An arginine stands among the helices of this site on leafhopper (Cicadellidae) pyroglutamyl-peptidase I, its long, positively charged side chain near an alanine and a cysteine. The binder is a nanobody. Every structure and outcome here is computed, and none comes from an experiment.

Target: MAALSETQPDEELNNLVCEARNTVIVTGFGPFQNHNINASWEAVRLLPSTGIESDLNICLVTEQIPVSYNDVGTKIPKLWNSYKPLLVVHVGVSHLARKITLEQAAQKSGYDRQDIYGQTPACNECCVGSTPLIRSGLDINQLSNTINSTSETVQTCLSDDAGRYLCEYIYYTSLSIDKTRSIFVHVPPLDQPYSAQQLAEGLAAIVRCLVQQLRDPQLDKVAIS

Starting nanobody: QVQLVESGGGLVQAGGSLRLSCAASGRTVNLIVMGWFRQAPGKEREIVGAIDVIFLKTYYADSVRGRVTISRDYAQNTVYLQMNSLKPEDTAVYYCAAYFAGKGKLSTDQEDYDYWGQGTQVTVSS

Modelled complex:
Amino acid sequence: MAALSETQPDEELNNLVCEARNTVIVTGFGPFQNHNINASWEAVRLLPSTGIESDLNICLVTEQIPVSYNDVGTKIPKLWNSYKPLLVVHVGVSHLARKITLEQAAQKSGYDRQDIYGQTPACNECCVGSTPLIRSGLDINQLSNTINSTSETVQTCLSDDAGRYLCEYIYYTSLSIDKTRSIFVHVPPLDQPYSAQQLAEGLAAIVRCLVQQLRDPQLDKVAIS
Amino acid sequence: QVQLVESGGGLVQAGGSLRLSCAASGRTVNLIVMGWFRQAPGKEREIVGAIDVIFLKTYYADSVRGRVTISRDYAQNTVYLQMNSLKPEDTAVYYCAAYFAGKGKLSTDQEDYDYWGQGTQVTVSS
Repeated sequence: MAALSETQPDEELNNLVCEARNTVIVTGFGPFQNHNINASWEAVRLLPSTGIESDLNICLVTEQIPVSYNDVGTKIPKLWNSYKPLLVVHVGVSHLARKITLEQAAQKSGYDRQDIYGQTPACNECCVGSTPLIRSGLDINQLSNTINSTSETVQTCLSDDAGRYLCEYIYYTSLSIDKTRSIFVHVPPLDQPYSAQQLAEGLAAIVRCLVQQLRDPQLDKVAIS
Repeated sequence: QVQLVESGGGLVQAGGSLRLSCAASGRTVNLIVMGWFRQAPGKEREIVGAIDVIFLKTYYADSVRGRVTISRDYAQNTVYLQMNSLKPEDTAVYYCAAYFAGKGKLSTDQEDYDYWGQGTQVTVSS
């Protein structure tokens, strides 16, 4: 992506350069099985219209990722290397979810379900990282409490089990690169109960909270209790 | 453990503009609403406007609607009040205020605000 590209009318003054540690990457997944429309991508696709780039003075990169182990394994490290992001948010749909679900951890192994091309990863595990379980270094509990206390539309809950499929695979990949800048968000299917716009506004709130965490010098100095 | 410091007040002619700033410091990650109140001599303190910094919902009092805008600089933990088309009745001490997560949605009730600045004087001359 060109460092000078901009979607707003006066981008020359505000967004001339996407500097390292000022980029927020948000991914959603493409179609899968009988899901011709993936709620995760529909929400992510609307995210630029929520105004978070100007509100936060960040460079937002959105990317649709195929439900494919190979695509995750090649594209995600490339995004990290190219942008050196401040924050990476991966978004996927969970047909069982009825709230926005904030995933706290991902496992290296257990990936035995075939992707859209009929593939599983070698030895049923993520090819990067060596740690069996990686927890996000972001304060996800604080994130959930903040969203739930202020929201009139969406609600969040916490989860320690992202389901051992592409959602957990992409999460583990990013956690293994930088666990202090990675989070995975499961969203419900569209209109069950949230519209794509409500999901996008929920994602925007999540990004605002997490960028605030990452820019707070007091949080960097204090052990989280 | 949060401190709020206003700046930008002063004397301005009617019809003019003024931008107030409120810088927040300390443990600011939990702040979810920031607002501006004002108190004219002999009157009760009243809300001017407020912003939910998580969902960016705003409120503006009817007396200032269309003439003020609240914005936030997340990197600097600063909230701004841009005031245009100022009138002599806008003369007051302006206070920045904020409250935490756990207080719920955006409130216009000053008793819900936990932290207050010292205030900055705005004087609009005729």

Numbering is sequential along each chain, following no antibody scheme. Residues above 126, including that arginine, Arg208, are the target's, and lower numbers are the binder's unless marked. Each trial modifies the reference, the best design so far.

Trial 1 makes Thr28Ser in CDR1 and Gly102Leu in CDR3. The old residues form backbone hydrogen bonds with Gln212 and Ser149, respectively. When introduced into this binder, the pair impairs predicted binding. No reliable pose emerges, so the cause stays open, and the starting design remains the reference.

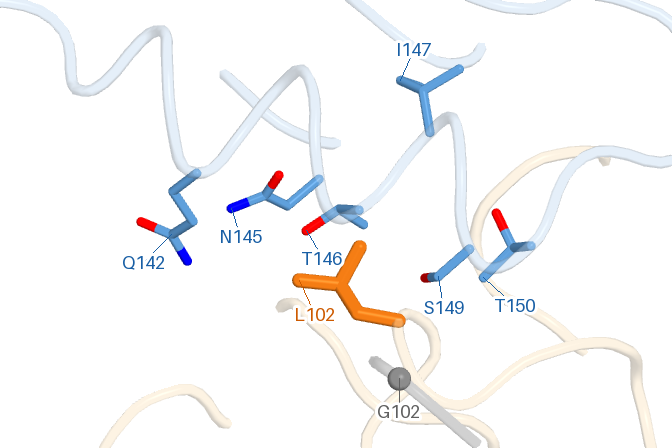
Gly102Leu near Thr146 and Ser149, overlaid on the earlier pose, with the old side chain gray, the new one orange and target residues blue. Dashes in these pictures mark polar contacts in a single prediction; a bond that most other predictions lack is treated as absent in the text.

Trial 2 makes Val29Ser and Ile54Val. Val29 rests against Gln142, while Ile54 in CDR2 contacts Thr146, Ala205 and Cys209 and has a backbone hydrogen bond to Arg208. Quick pass on the pair: seems to help modelled binding, and both are kept. Ser29 hydrogen-bonds to Gln212 and Asp216, and Val54 trades Thr146 for Thr150. A hydroxyl plausibly suits this polar patch better than valine does.

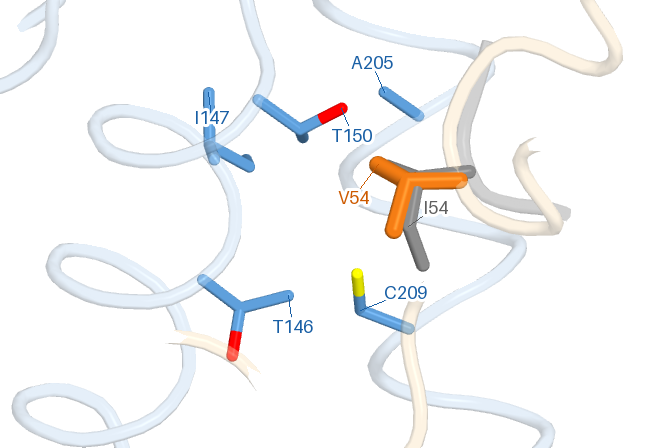
Ile54Val among Thr146, Thr150, Ala205 and Cys209.

Trial 3 makes Thr28Asn, Phe55Gly and Ala101Thr. Thr28 bonds to Gln212, Ala101 grazes Ser149, and Phe55 lies against Ile147, Thr150, Ser151, Val154 and Ala205. Status of the trio: predicted affinity greatly diminished versus the reference. The complex cannot be placed confidently. Glycine probably leaves the ring's largely nonpolar seat empty.

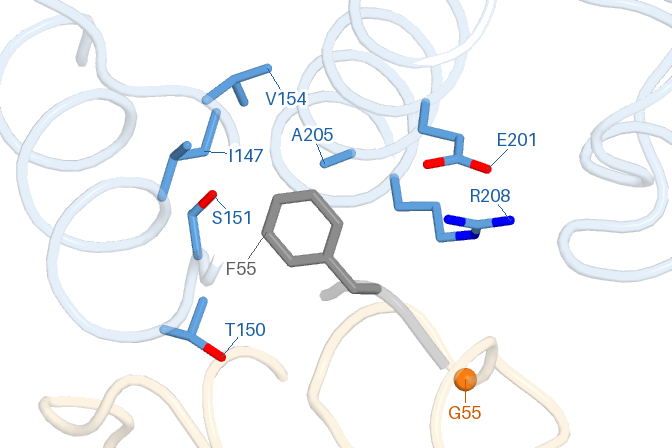
Phe55Gly near Ile147, Val154 and Ala205, overlaid on the earlier pose.

Trial 4 makes Ile32Val, Val53Leu and Leu56Ile. Ile32 contacts Thr150, Val53 skims Arg208, and Leu56 meets Arg208 and the target's Asp55. The variant is predicted to bind more tightly than the reference and replaces it. Ile56 keeps only Arg208, the other two keep their partners, and Lys105 gains a backbone-to-backbone hydrogen bond with Ser149. The loops may settle more favorably.

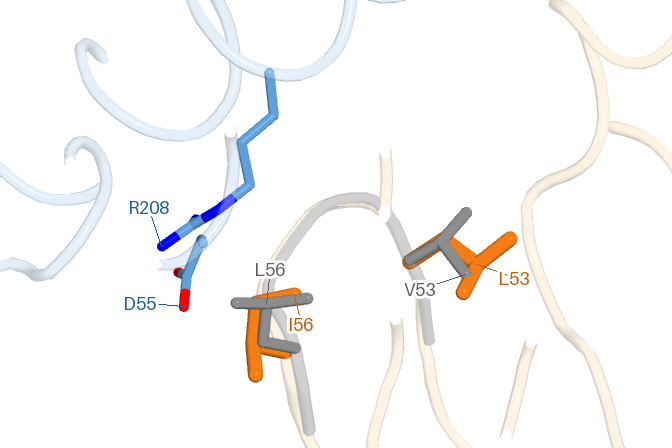
Leu56Ile and Val53Leu beside the target's Asp55 and Arg208.

Trial 5 makes Phe55Ile and Ala101Gly. Phe55 fills its seat by Ile147, and Ala101 brushes Thr146 and Ser149. Under these replacements, computed binding is far worse. The pose is unresolved, but branched isoleucine may be a poor substitute for a broad, flat ring.

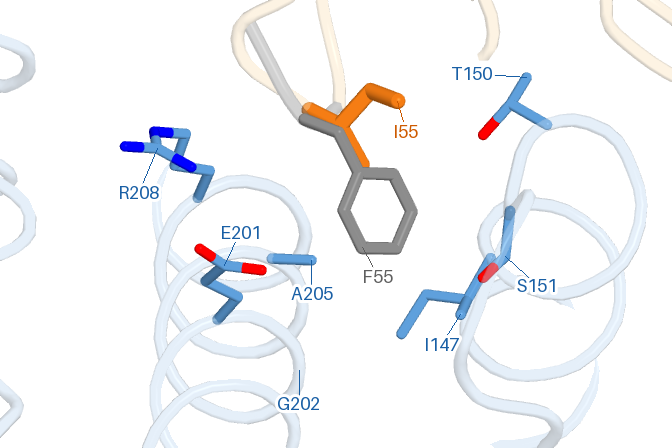
Phe55Ile near Ile147, Thr150 and Ala205, overlaid on the earlier pose.

Trial 6 makes Arg27Glu, Ser29Asn and Asp52Tyr. Arg27 and Asp52 lightly touch Gln218 and Thr150, respectively, while Ser29 contacts Gln212 and hydrogen-bonds to Asp216. When introduced together, they severely impair predicted binding. With no dependable pose, disrupted serine bonding and crowding by tyrosine are both possible.

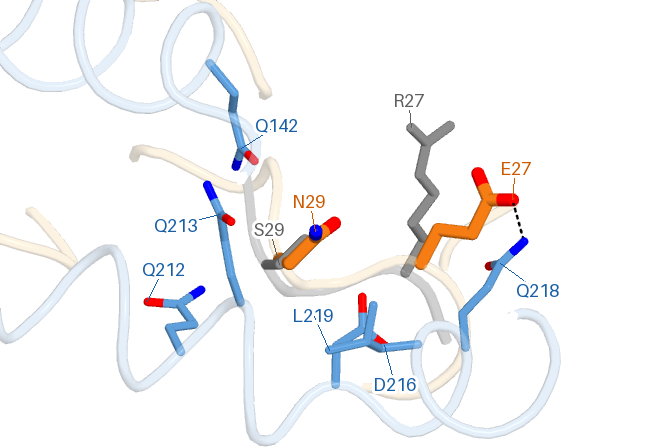
Ser29Asn and Arg27Glu near Gln212, Asp216 and Gln218.

Trial 7 makes Asn30Ser, Ile56Arg and Lys105Arg. Asn30 hydrogen-bonds to Gln142, Ile56 leans on Arg208, and Lys105 bonds to Ser149 and contacts Thr150 and Glu152. Quick pass on these: they seem to hurt modelled binding. Ser30 loses its hydrogen bond, and Arg105 retains only Glu152. Arg56 forms a salt bridge with the target's Asp55 and bonds to the backbone of the target's Thr50, but repulsion from nearby Arg208 may offset both.

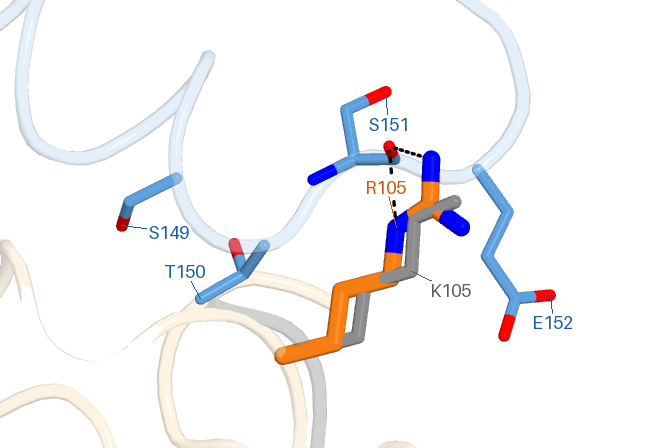
Lys105Arg beside Ser149, Thr150 and Glu152.

Trial 8 makes Gly26Ala, Phe100Gly and Asp109Asn, at positions with no persistent target contact. Status of the set: predicted affinity improved, making this the reference. Ala26 just reaches Asp216 and Pro217, and the other two remain out of contact. Thr28 and Ser29 gain backbone hydrogen bonds to Asp216, and Ser29 meets Gln213, suggesting an indirect benefit through CDR1 positioning.

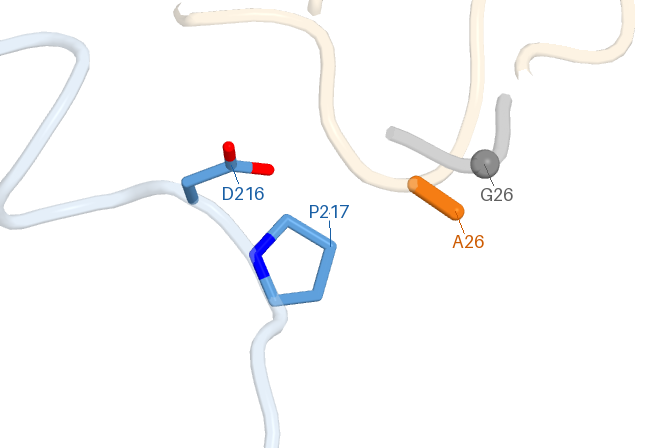
Gly26Ala beside Asp216 and Pro217.

Trial 9 makes Ser29Asp, Val32Tyr and Phe55Gln. Ser29 engages Gln212, Gln213 and Asp216, Val32 touches Thr150, and Phe55 occupies its usual seat. The variant is predicted to bind far less tightly than the reference. No credible pose results. Aspartate could repel Asp216, and glutamine offers little nonpolar surface.

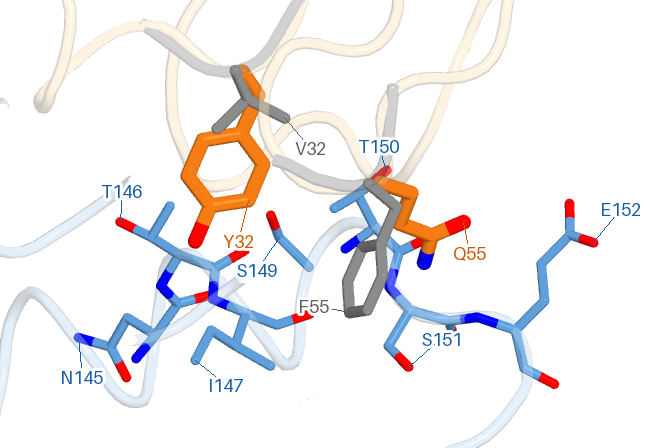
Phe55Gln and Val32Tyr near Ile147 and Thr150, overlaid on the earlier pose.

Trial 10 makes Asp52Ser, Phe55Ser and Ile56Val. Asp52 now hydrogen-bonds to Thr150, Phe55 covers the Ile147 patch, and Ile56 contacts Arg208. Under these replacements, expected binding is much worse. The pose is uncertain, though shrinking all three side chains probably strips away much of CDR2's grip.

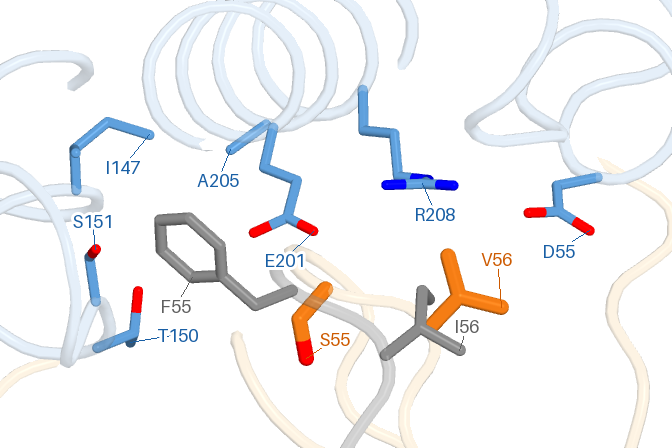
Phe55Ser and Ile56Val near Ile147, Ala205 and Arg208.

Trial 11 makes Asn30Ile and Gly102Arg. Asn30 hydrogen-bonds to Gln142, and Gly102 no longer has a lasting contact. When introduced into this binder, the pair improves predicted binding and is carried forward. Ile30 only skims Gln142, Arg102 finds no stable partner, and Lys105 leaves Glu152. Thr28 gains another hydrogen bond to Asp216, which may help, but the contacts explain little.

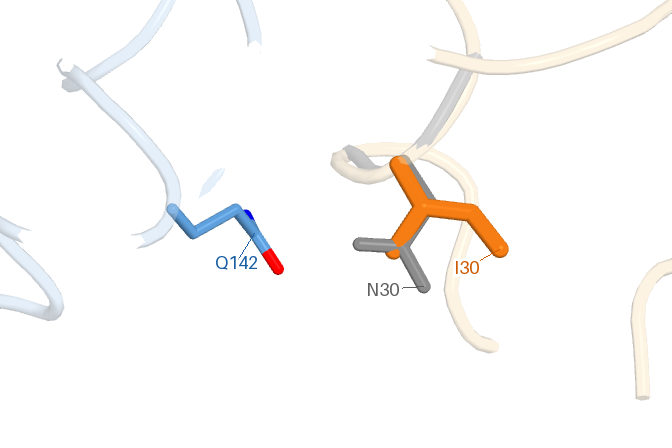
Asn30Ile beside Gln142.

Trial 12 makes Leu53Glu and Lys105Arg. Leu53 grazes Arg208, while Lys105 bonds to the Ser149 backbone and rests on Thr150. Quick pass on the pair: seems to hurt modelled binding badly. No trustworthy pose appears, so nothing shows glutamate pairing with Arg208, and either replacement could be responsible.

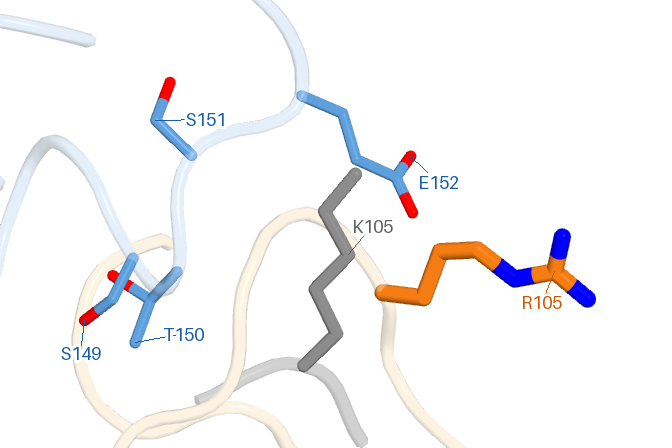
Lys105Arg near Ser149, Thr150 and Glu152.

Trial 13 makes Thr28Ile, Val32Met and Lys105Gln. Thr28 hydrogen-bonds to Gln212 and Asp216, Val32 and Lys105 contact Thr150, and Lys105 bonds to Ser149. Status of the trio: predicted affinity sharply diminished. The binder shifts, leaving Ile28 and Gln105 with glancing contacts and Met32 with nothing steady. Arg27 gains a salt bridge to Asp216 and Ile30 engages Arg208 and Gln212, apparently too little to replace the bonds lost at 28, 29 and 105.

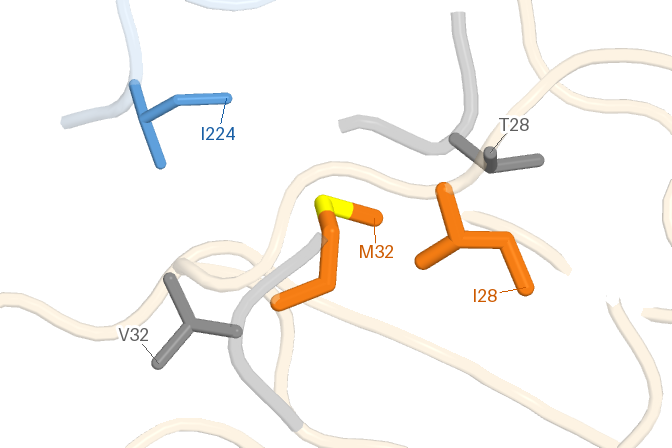
Thr28Ile and Val32Met with the target's Ile224, the old binder overlaid on the new pose.

Trial 14 makes Leu53Met, Phe55Asn and Gly104Val. Leu53 brushes Arg208, Phe55 sits by Ile147 and Val154, and Gly104 skims Ser149 and Thr150. The variant is computed to bind much less tightly than the reference. Its placement is unreliable, but small, polar asparagine seems ill suited to the ring's seat.

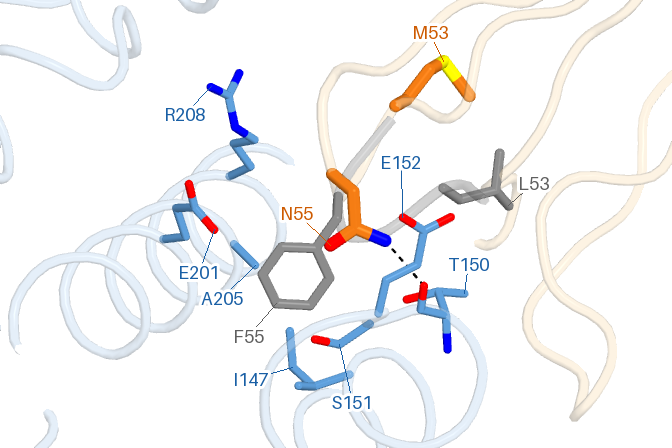
Phe55Asn and Leu53Met near Ile147, Ala205 and Arg208.

Trial 15 makes Ser29Gly, Phe55Val and Ile56Phe. Ser29 hydrogen-bonds to Gln142 and Asp216, Phe55 spans the Ile147 patch, and Ile56 meets Arg208. Under these replacements, predicted binding is far worse. Val55 holds only Ser151, and positions 28 and 29 lose their hydrogen bonds. Phe56 contacts Arg208 and the target's Asp55, so a ring next door apparently cannot compensate.

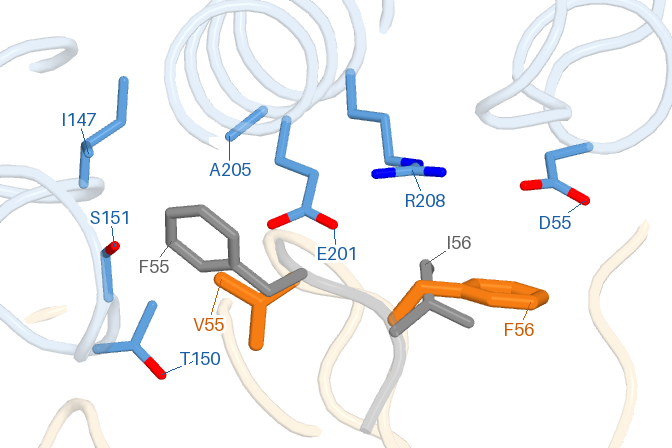
Phe55Val and Ile56Phe near the target's Asp55, Ser151 and Arg208.

Trial 16 makes Gly104Gln and Lys105Ser. Gly104 lightly touches Ser149 and Thr150, while Lys105 bonds to the former and rests on the latter. When introduced together, they strongly impair predicted binding. Both new residues merely graze the target, and Ser29, Val54 and Arg72 lose contacts with Gln142, Ile147 and Gln212, respectively. Loosening CDR3 may unsettle the wider interface.

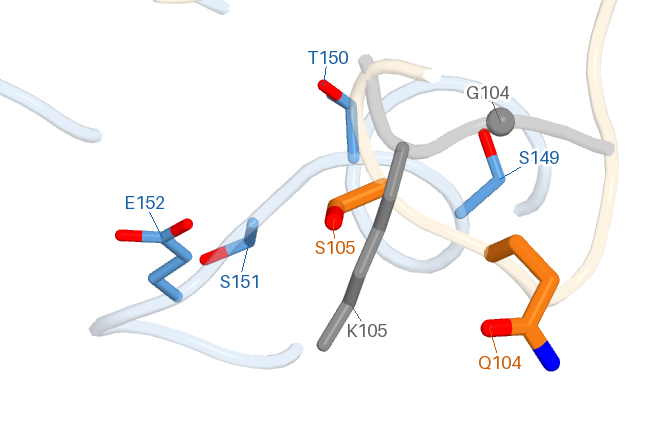
Lys105Ser and Gly104Gln beside Ser149, Thr150 and Glu152.

The best design comes from trial 11 and combines the replacements of trials 2, 4, 8 and 11. It is predicted to bind far better than the start, with a confidently modelled interface.

Final nanobody: QVQLVESGGGLVQAGGSLRLSCAASARTSILVVMGWFRQAPGKEREIVGAIDLVFIKTYYADSVRGRVTISRDYAQNTVYLQMNSLKPEDTAVYYCAAYGARKGKLSTNQEDYDYWGQGTQVTVSS

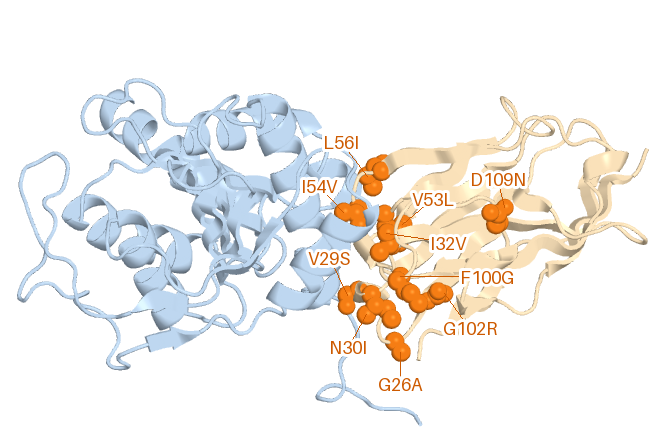
The final complex, with the target pale blue, the binder pale orange and side chains that differ from the start as orange spheres.

The predictions favor a nonpolar CDR2 center, with Phe55 against Ile147, Val154 and Ala205, a compact Val54 by Cys209, and an aliphatic Ile56 along Arg208. They favor small hydroxyl side chains at 28 and 29, bonding to Asp216 and nearby glutamines. Val32, Asp52 and Lys105 meet Thr150, with Lys105 also holding the Ser149 backbone. Lys57 pairs with Glu152, and framework residues Arg72 and Asn77 bond to Gln212, while Tyr74 covers the target's Asp55 and Leu56.

Replacements always come in groups, so individual effects remain inferences. Even so, every variant that gives up Thr28, Ser29, Phe55 or Lys105 has weaker predicted binding. The models argue against removing the ring at 55 or disturbing those polar anchors, and more tentatively against placing positive charge beside Arg208 or negative charge beside Asp216.